The starting design is a 68-residue minibinder of two helices, set against an ester cyclase from Flavobacterium. All structures and binding effects described here are computed, and none has been measured.

Target sequence: MKNEENRSVIQGLYAAINVKDFEYIKTLGHEKSEWFDIPFNSTTIGESSIVASWEKRFTIFPDVTYEIKNLIATDSYVIVQGIERGTHNGTLKLYEKEVEPKGTAIEVGFCDVYYLESGKILKANSNFDVCSLLRQLAA

Starting binder: SLEELDEEQEELIEQIEEVLEKIEKSDPDDPEAQEQLKRFFRLKNKKYKVERKIVKIELDKFFEEKED

Backbone model:
Amino acid sequence: MKNEENRSVIQGLYAAINVKDFEYIKTLGHEKSEWFDIPFNSTTIGESSIVASWEKRFTIFPDVTYEIKNLIATDSYVIVQGIERGTHNGTLKLYEKEVEPKGTAIEVGFCDVYYLESGKILKANSNFDVCSLLRQLAA
Amino acid sequence: SLEELDEEQEELIEQIEEVLEKIEKSDPDDPEAQEQLKRFFRLKNKKYKVERKIVKIELDKFFEEKED
């Protein structure tokens, strides 16, 4: 039903992210779409908010990929839990600090929440394990 | 202390995993599943607050170790 549709949309989203199909990703947006990126305390609004958020991520981790470990879909939203893997090759800005890259391979947990309406992502709440990330970069 | 914050975070992670397992095994239309979803969001918010405290400590350590 609606939850099965929502599951397919979000599974398709991560598949598209992993191959950087931004044209497809953009089709999932809405003019009122809101993307809140928790580690960066930033909100992006608009049809391209989803693309903008992922492009920012690729600036920091150009080869980042996402492995879904758990996906729970309801008629209104989808929760995705999984592993984010990549290489730190761009400046990472957290709070008032800028962490310069030294090519460190990273593997961190993520948990994203998507609110859907009519097959479009109306709101997204994105998070990854910043604590684990910083400990990996310090090693 | 960082050790106390790490312990609190590990407890929250375990609780979140338990809630997600219950939701995964449930019919999404079940009222009990809806209650577990509310618990998930509460736990996620608590974990975020603890995480912010840990991140501040880790960032301070990161730049102290890098200066030399």
């Amino acid at each position: 039903m609606k939850n099965e549709e929502n599951r397919s949309v979000i599974q398709g989203l991560y598949a598209a992210i992993n191959v950087k199909d931004f044209e497809y990703i953009k089709t999932l947006g809405h003019e009122k779409s809101e993307w809140f990126d928790i580690p960066f305390n930033s909100t992006t609004i608009g049809e391209s908010s989803i693309v903008a958020s992922w492009e920012k991520r690729f600036t920091i981790f150009p080869d980042v990929t996402y492995e879904i470990k758990n996906l729970i879909a309801t008629d209104s939203y989808v929760i995705v839990q999984g592993i984010e893997r990549g290489t730190h090759n761009g400046t990472l800005k957290l709070y008032e600090k800028e962490v310069e890259p030294k090519g460190t391979a990273i593997e961190v947990g993520f948990c994203d929440v998507y609110y859907l309406e009519s097959g479009k992502i109306l709101k997204a709440n994105s998070n990854f394990d910043v604590c684990s990330l910083l400990r990996q970069l310090a090693a | 202390s960082l050790e106390e914050l790490d312990e609190e975070q590990e407890e929250l992670i375990e609780q979140i995993e338990e809630v997600l397992e219950k939701i995964e095994k449930s019919d999404p239309d079940d009222p009990e599943a809806q209650e577990q979803l509310k618990r998930f969001f509460r736990l996620k918010n608590k974990k975020y607050k603890v995480e912010r405290k840990i991140v501040k400590i880790e960032l301070d350590k990161f730049f102290e170790e890098k200066e030399d």

The binder's second helix supplies most of the interface. Near its beginning, Leu37, Phe40 and Phe41 lie across target strands bearing Tyr77, Ile79, Cys111 and Val113. Near its end, Leu59, Phe62 and Phe63 cover a largely nonpolar target patch that includes Leu94, Tyr95, Val99, Leu134 and Leu137. The first helix rests Leu20 and Ile23 on target Ile72, and binder Asp6 and Glu58 both form salt bridges with target Arg135. Each step modifies the current lead, the best binder up to that point.

The first step is Pro28Ser/Lys44Met. Pro28, in the loop between the binder's helices, grazes target Asn3, and Lys44 lies against target Val113. The pair can be called a predicted winner for binding and is carried forward. Ser28 hydrogen-bonds to target Asp75, and Met44 settles on target Cys111. Methionine plausibly suits this nonpolar strand surface because it offers reach without a charge to bury, although its share of the gain cannot be separated from the serine's.

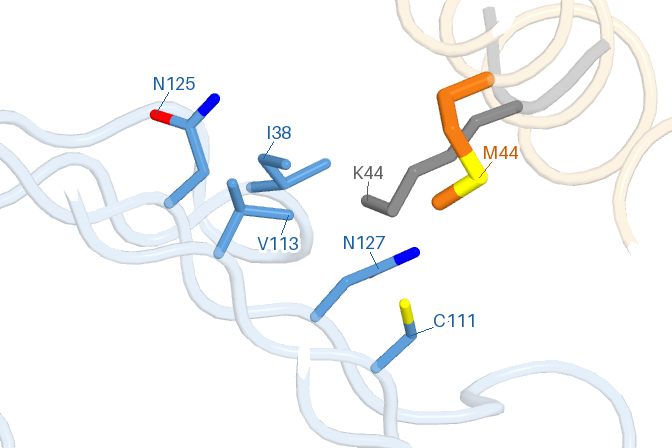
Lys44Met, with the old side chain in gray, the new one in orange, and target residues including Cys111 and Val113 in blue. Each close-up shows one of several predicted models, with close polar atoms joined by dashes; some don't hold up in repeat predictions, and the text doesn't count them.

Glu24Phe/Phe40Ile alters both helices, where Glu24 touches target Ile72 and Phe40 covers target Ile79 and Val113. After these substitutions, the binder is predicted to hold the target far more loosely than the current lead does, and both are dropped. No reliable bound arrangement emerges, so the new contacts are unknown. A ring at position 24 may crowd the target, or isoleucine at 40 may fit the strands poorly.

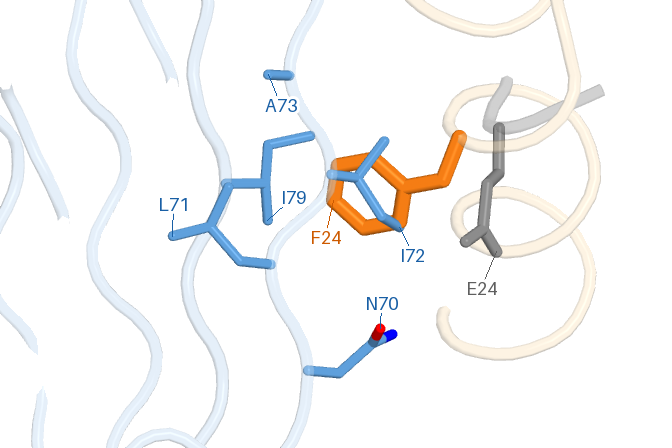
Glu24Phe, with the variant laid onto the earlier design's pose near target Asn70, Ile72 and Ile79.

Leu59Pro replaces a second-helix residue nestled among target Leu94, Tyr95, Lys97 and Leu134. The computed verdict is strongly detrimental, and leucine stays. Pro59 keeps no lasting contact with the target, and neighboring contacts rearrange. Proline lacks the backbone amide hydrogen that a helix needs, so it probably distorts this segment while also vacating a hydrophobic site.

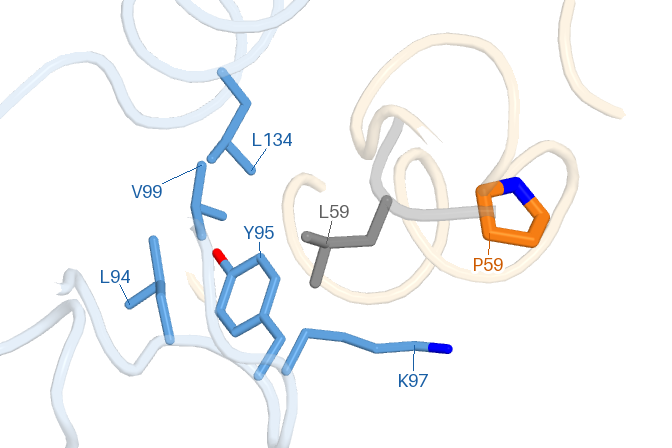
Leu59Pro among target Leu94, Tyr95, Lys97, Val99 and Leu134.

The next step evaluates Glu17Gln, at a first-helix position with no persistent target contact. The result is predicted to be a tighter binder than the current lead and takes its place. Gln17 forms a hydrogen bond to target Gln81. An amide can both donate and accept hydrogen bonds and is easier to withdraw from water than a carboxylate, which may explain the gain.

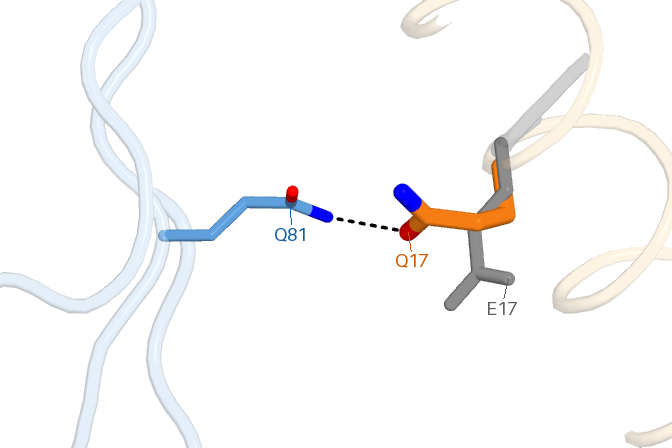
Glu17Gln beside target Gln81.

One helical turn along, Leu20Tyr enlarges a side chain seated on target Ile72, Ile79 and Gln81. The calculations suggest that it severely impairs binding, and it is discarded. Tyr20 still meets target Ile72 and Gln81 but exchanges Ile79 for Asn70. Binder Gln17 loses its hydrogen bond, and binder Phe40 leaves target Val113. The ring seems too large to fit without disturbing its neighbors.

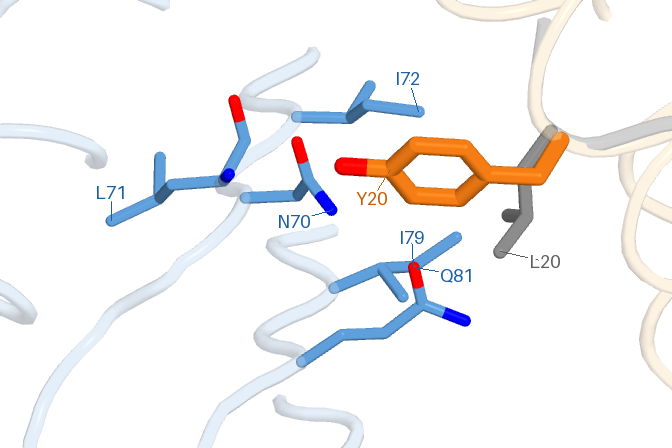
Leu20Tyr with target Asn70, Ile72, Ile79 and Gln81.

Glu51Gln concerns the middle of the second helix, where the glutamate hydrogen-bonds to target Asn127. With this substitution, modelled binding comes out stronger than for the current lead, and the variant is adopted. Gln51 preserves the bond and also leans on target Val130. In the starting design Glu51 sits close to target Asp129, so removing its charge may also ease repulsion.

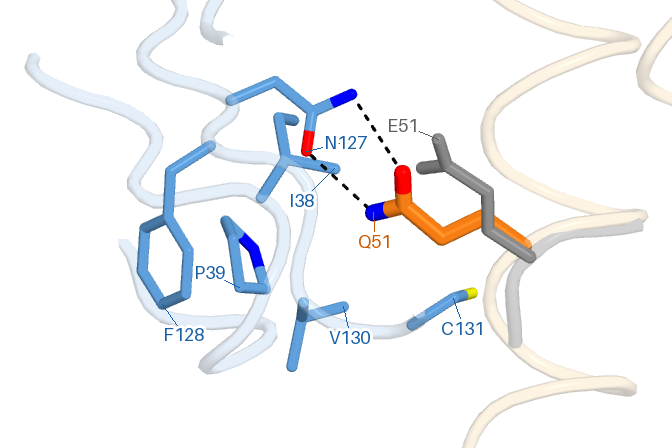
Glu51Gln near target Asn127, Val130 and Cys131.

Glu58Tyr replaces a residue that lies along target Leu134 and Arg135 and pairs with the arginine's charge. This counts as a predicted loser for binding and is not kept. Tyr58 touches both residues and reaches target Ala138, but the salt bridge is gone. The extra packing apparently fails to make up for it, even with a new salt bridge between binder Asp60 and target Lys97.

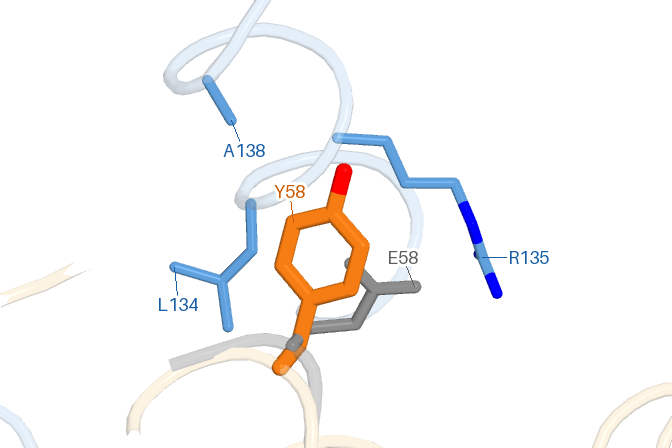
Glu58Tyr with target Leu134, Arg135 and Ala138.

Asp68Asn neutralizes the binder's C-terminal side chain, which has no settled contact with the target. Afterward, the binder is expected to hold on about as tightly as the current lead, which remains in place. Asn68 likewise finds no partner, suggesting that this charge is too remote to matter.

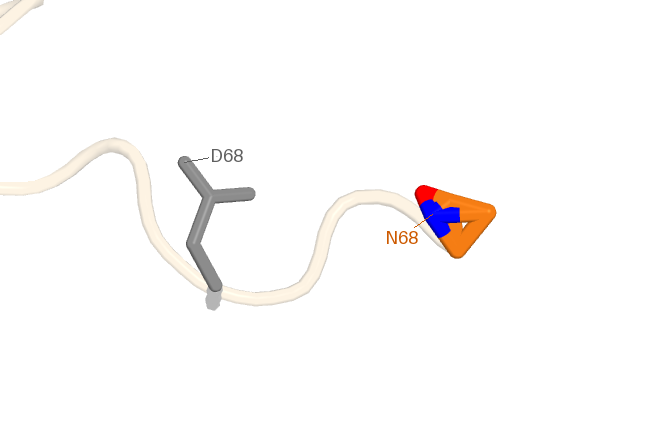
Asp68Asn, with the old binder laid onto the new pose and no target residue near enough to be drawn.

Phe62Trp expands a ring that rests on target Val99, Leu137 and Ala138. The predicted effect on binding is highly detrimental, so phenylalanine is retained. Trp62 keeps those partners and adds target Leu134, but binder Tyr48, Lys56 and Glu58 lose touch with target Asn127, Tyr95 and Leu134, respectively. The broader indole may gain local contact by shifting the rest of the helix.

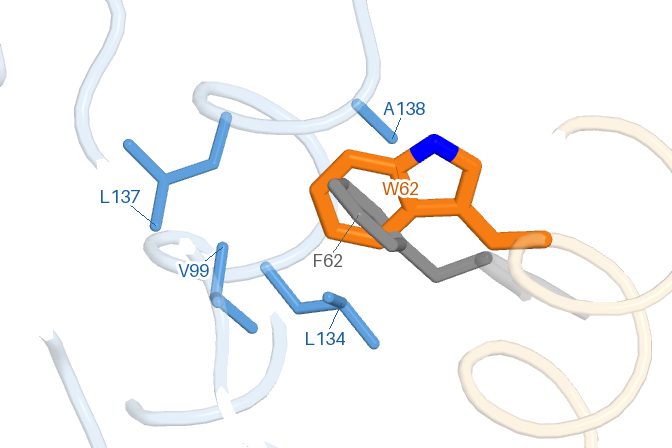
Phe62Trp against target Val99, Leu134, Leu137 and Ala138.

Under evaluation next is Glu24Asp/Ala33Leu. Glu24 lies against target Ile72, while Ala33, early in the second helix, has no stable target partner. The resulting binder is modelled as tighter than the current lead, and both substitutions are carried forward. Asp24 stays on target Ile72, and Leu33 only brushes target Thr74. These contacts do not explain the gain or show which substitution provides it.

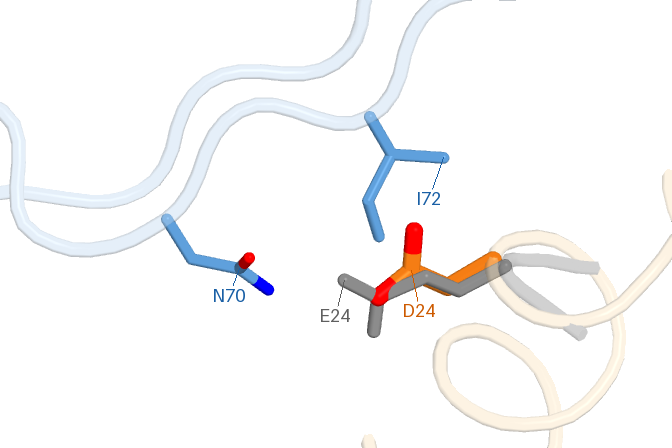
Glu24Asp beside target Asn70 and Ile72.

Lys47Glu reverses the charge of a second-helix residue in marginal contact with target Asn127. It probably weakens binding, according to the prediction, and is set aside. Glu47 is just as peripheral, but binder Gln17 loses its bond to target Gln81 and binder Tyr48 parts from target Asn127. The cost may therefore be indirect, despite a new hydrogen bond from binder Gln51 to the backbone of target Val130.

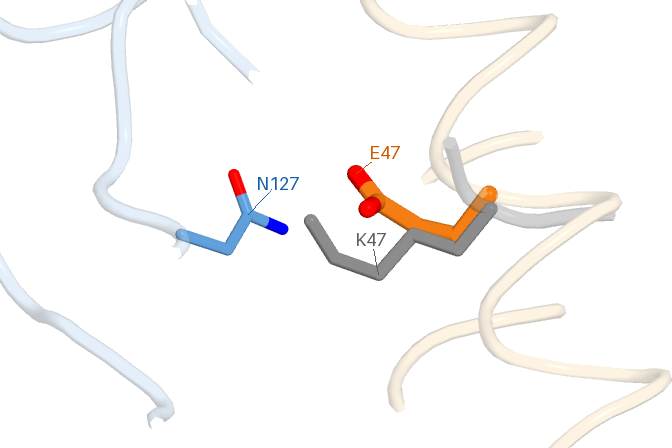
Lys47Glu near target Asn127.

Glu58Asp shortens the acid that contacts target Leu134 and forms a salt bridge with target Arg135. Computed binding comes out about equal to that of the current lead, which keeps its glutamate. Asp58 gives up the leucine contact but maintains the bridge. Taken with the tyrosine variant, this suggests that negative charge matters more here than side-chain surface.

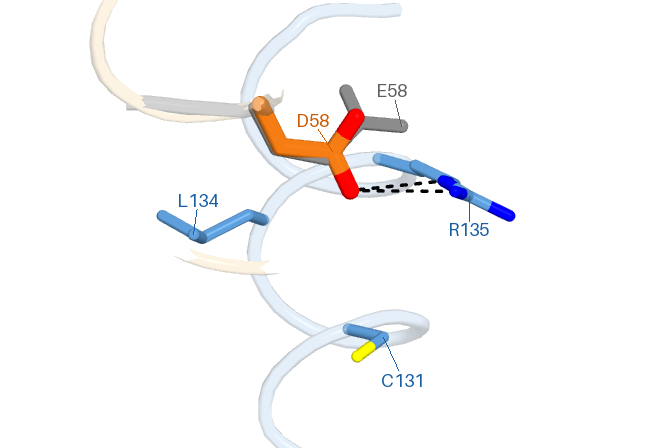
Glu58Asp with target Cys131, Leu134 and Arg135.

Phe40Arg/Met44Phe changes adjacent turns of the second helix, where Phe40 covers target Ile79 and Val113 and Met44 meets target Cys111. The pair is a predicted loser by a wide margin and is rejected. Arg40 merely skims target Cys111 and Val113, Phe44 turns to target Ile38, and binder Tyr48 moves from target Asn127 to Phe36 and Asn41. A charge over nonpolar strands is a plausible cause, as is the rigid bulk at position 44.

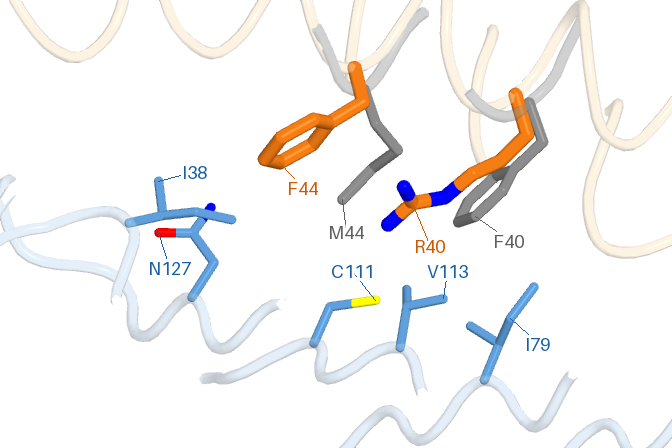
Phe40Arg/Met44Phe with target Ile38, Ile79, Cys111 and Val113.

Arg52Gly removes a second-helix side chain that lightly touches target Asn41 and Tyr95. The modelled binder then grips about as firmly as the current lead, and the substitution is not adopted. Gly52 retains a faint contact with target Tyr95, and binder Tyr48 gains a hydrogen bond to target Asn125. The arginine appears to contribute little, although glycine is generally a poor helix former.

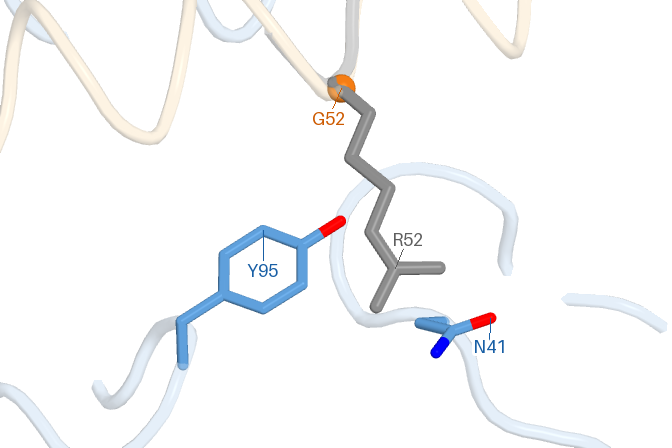
Arg52Gly near target Asn41 and Tyr95.

Ser28His returns to the binder's loop, where the serine by now only grazes target Asp75. The computation finds it inconsequential for binding, and serine stays. His28 hydrogen-bonds to that aspartate and touches target Met1, while binder Lys66 comes near the like charge of target Lys102. Polar contacts at the rim may bring little because water competes for them.

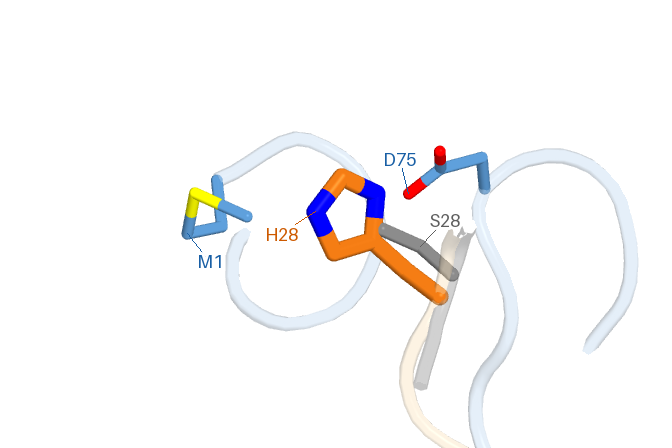
Ser28His with target Met1 and Asp75.

Gln17Ser/Gln51Leu replaces both acquired glutamines: Gln17 bonds to target Gln81, and Gln51 bonds to target Asn127 while touching Val130. This yields a far looser predicted binder than the current lead, so both glutamines remain. Ser17 has no sustained target contact, and Leu51 rests on target Val130 and Cys131 without a hydrogen bond. Binder Tyr48 also leaves target Asn127. The lost hydrogen bonds are a likely cause, though the cost cannot be divided between the positions.

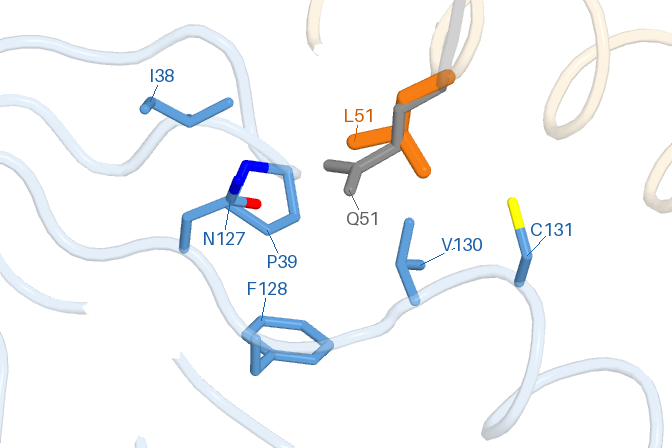
Gln51Leu near target Asn127, Val130 and Cys131.

Phe40Met/Glu58Asp alters the ring over target Ile79 and Val113 together with the acid beside target Leu134 and Arg135. It is expected to make little difference to binding, and the current lead stands. Met40 holds target Ile79, binder Met44 shifts from target Cys111 to Val113, and Asp58 keeps both partners and the salt bridge. Since Glu58Asp alone is neutral, a flexible hydrophobic residue seems an adequate substitute at position 40.

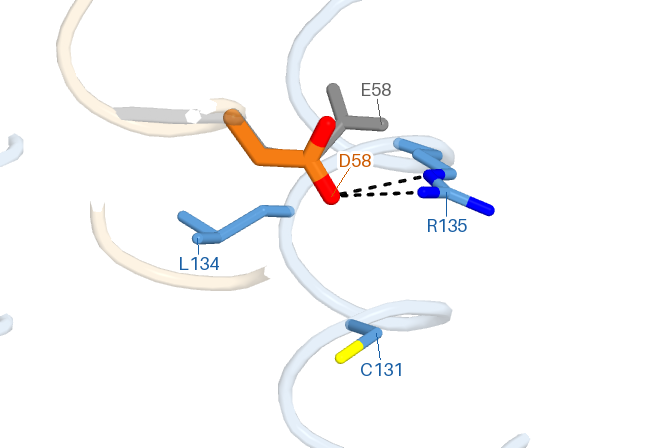
Glu58Asp in the paired variant, beside target Cys131, Leu134 and Arg135.

Val55Ala trims a second-helix side chain that meets target Tyr95 and Val130. With alanine, predicted binding is roughly level with the current lead, which is unchanged. Ala55 reaches the same partners, and binder Ile23 regains target Ile72. A methyl group apparently suffices, perhaps helped by alanine's preference for helices.

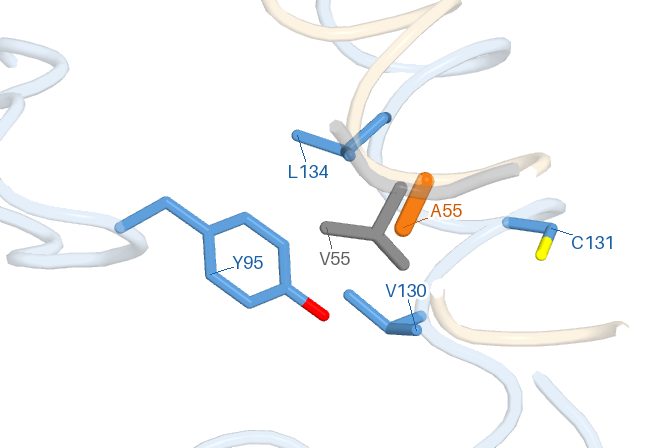
Val55Ala among target Tyr95, Val130, Cys131 and Leu134.

Phe62Tyr adds a hydroxyl to the ring lying on target Val99, Leu137 and Ala138. It can be called neutral for predicted binding and is not carried forward. Tyr62 preserves the same contacts. Unlike tryptophan, tyrosine keeps the width of the phenyl ring, which is probably why it fits.

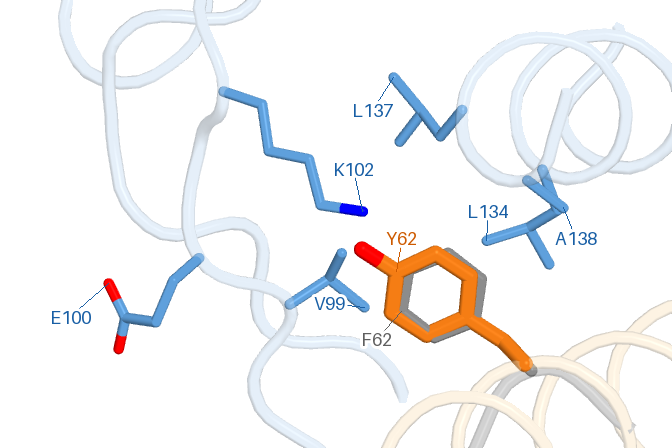
Phe62Tyr with target residues including Val99, Leu137 and Ala138.

The best design overall carries Glu17Gln/Glu24Asp/Pro28Ser/Ala33Leu/Lys44Met/Glu51Gln. It is predicted to bind far better than the starting design, and its interface is modelled with confidence.

Final binder: SLEELDEEQEELIEQIQEVLEKIDKSDSDDPELQEQLKRFFRLMNKKYKVQRKIVKIELDKFFEEKED

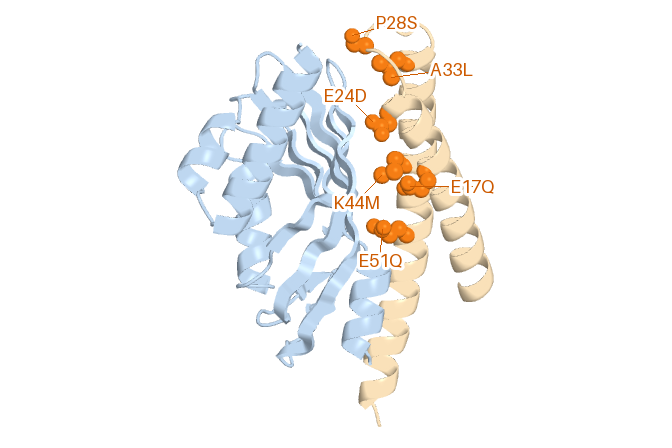
The final complex, with the target in pale blue, the binder in pale orange, and side chains that differ from the start as orange spheres.

For this target, the predictions favor a binder that covers two nonpolar regions with closely fitted side chains. Against the target's strands, these are Leu20, Leu37, Phe41, phenylalanine or methionine at 40, and Met44, whose benefit is seen only together with Ser28. Against the patch around target Tyr95, Val99 and Leu134, they are Leu59, Phe63, phenylalanine or tyrosine at 62, and valine or alanine at 55. The binder's Asp24 and Leu33 are favored as a pair, for no evident structural reason.

The preferred polar contacts are glutamines at binder positions 17 and 51, bonded to target Gln81 and Asn127, and an acid of either length at 58, facing target Arg135. Binder positions 28, 52 and 68 appear more tolerant. The predictions argue against proline at 59, oversized rings at 20 and 62, loss of the charge at 58, and charge reversal at 47. On the less direct evidence of paired substitutions, they also discourage arginine at 40 with phenylalanine at 44, phenylalanine at 24 with isoleucine at 40, and giving up both glutamines. Added contact at one position is not expected to help if it unsettles the fit elsewhere.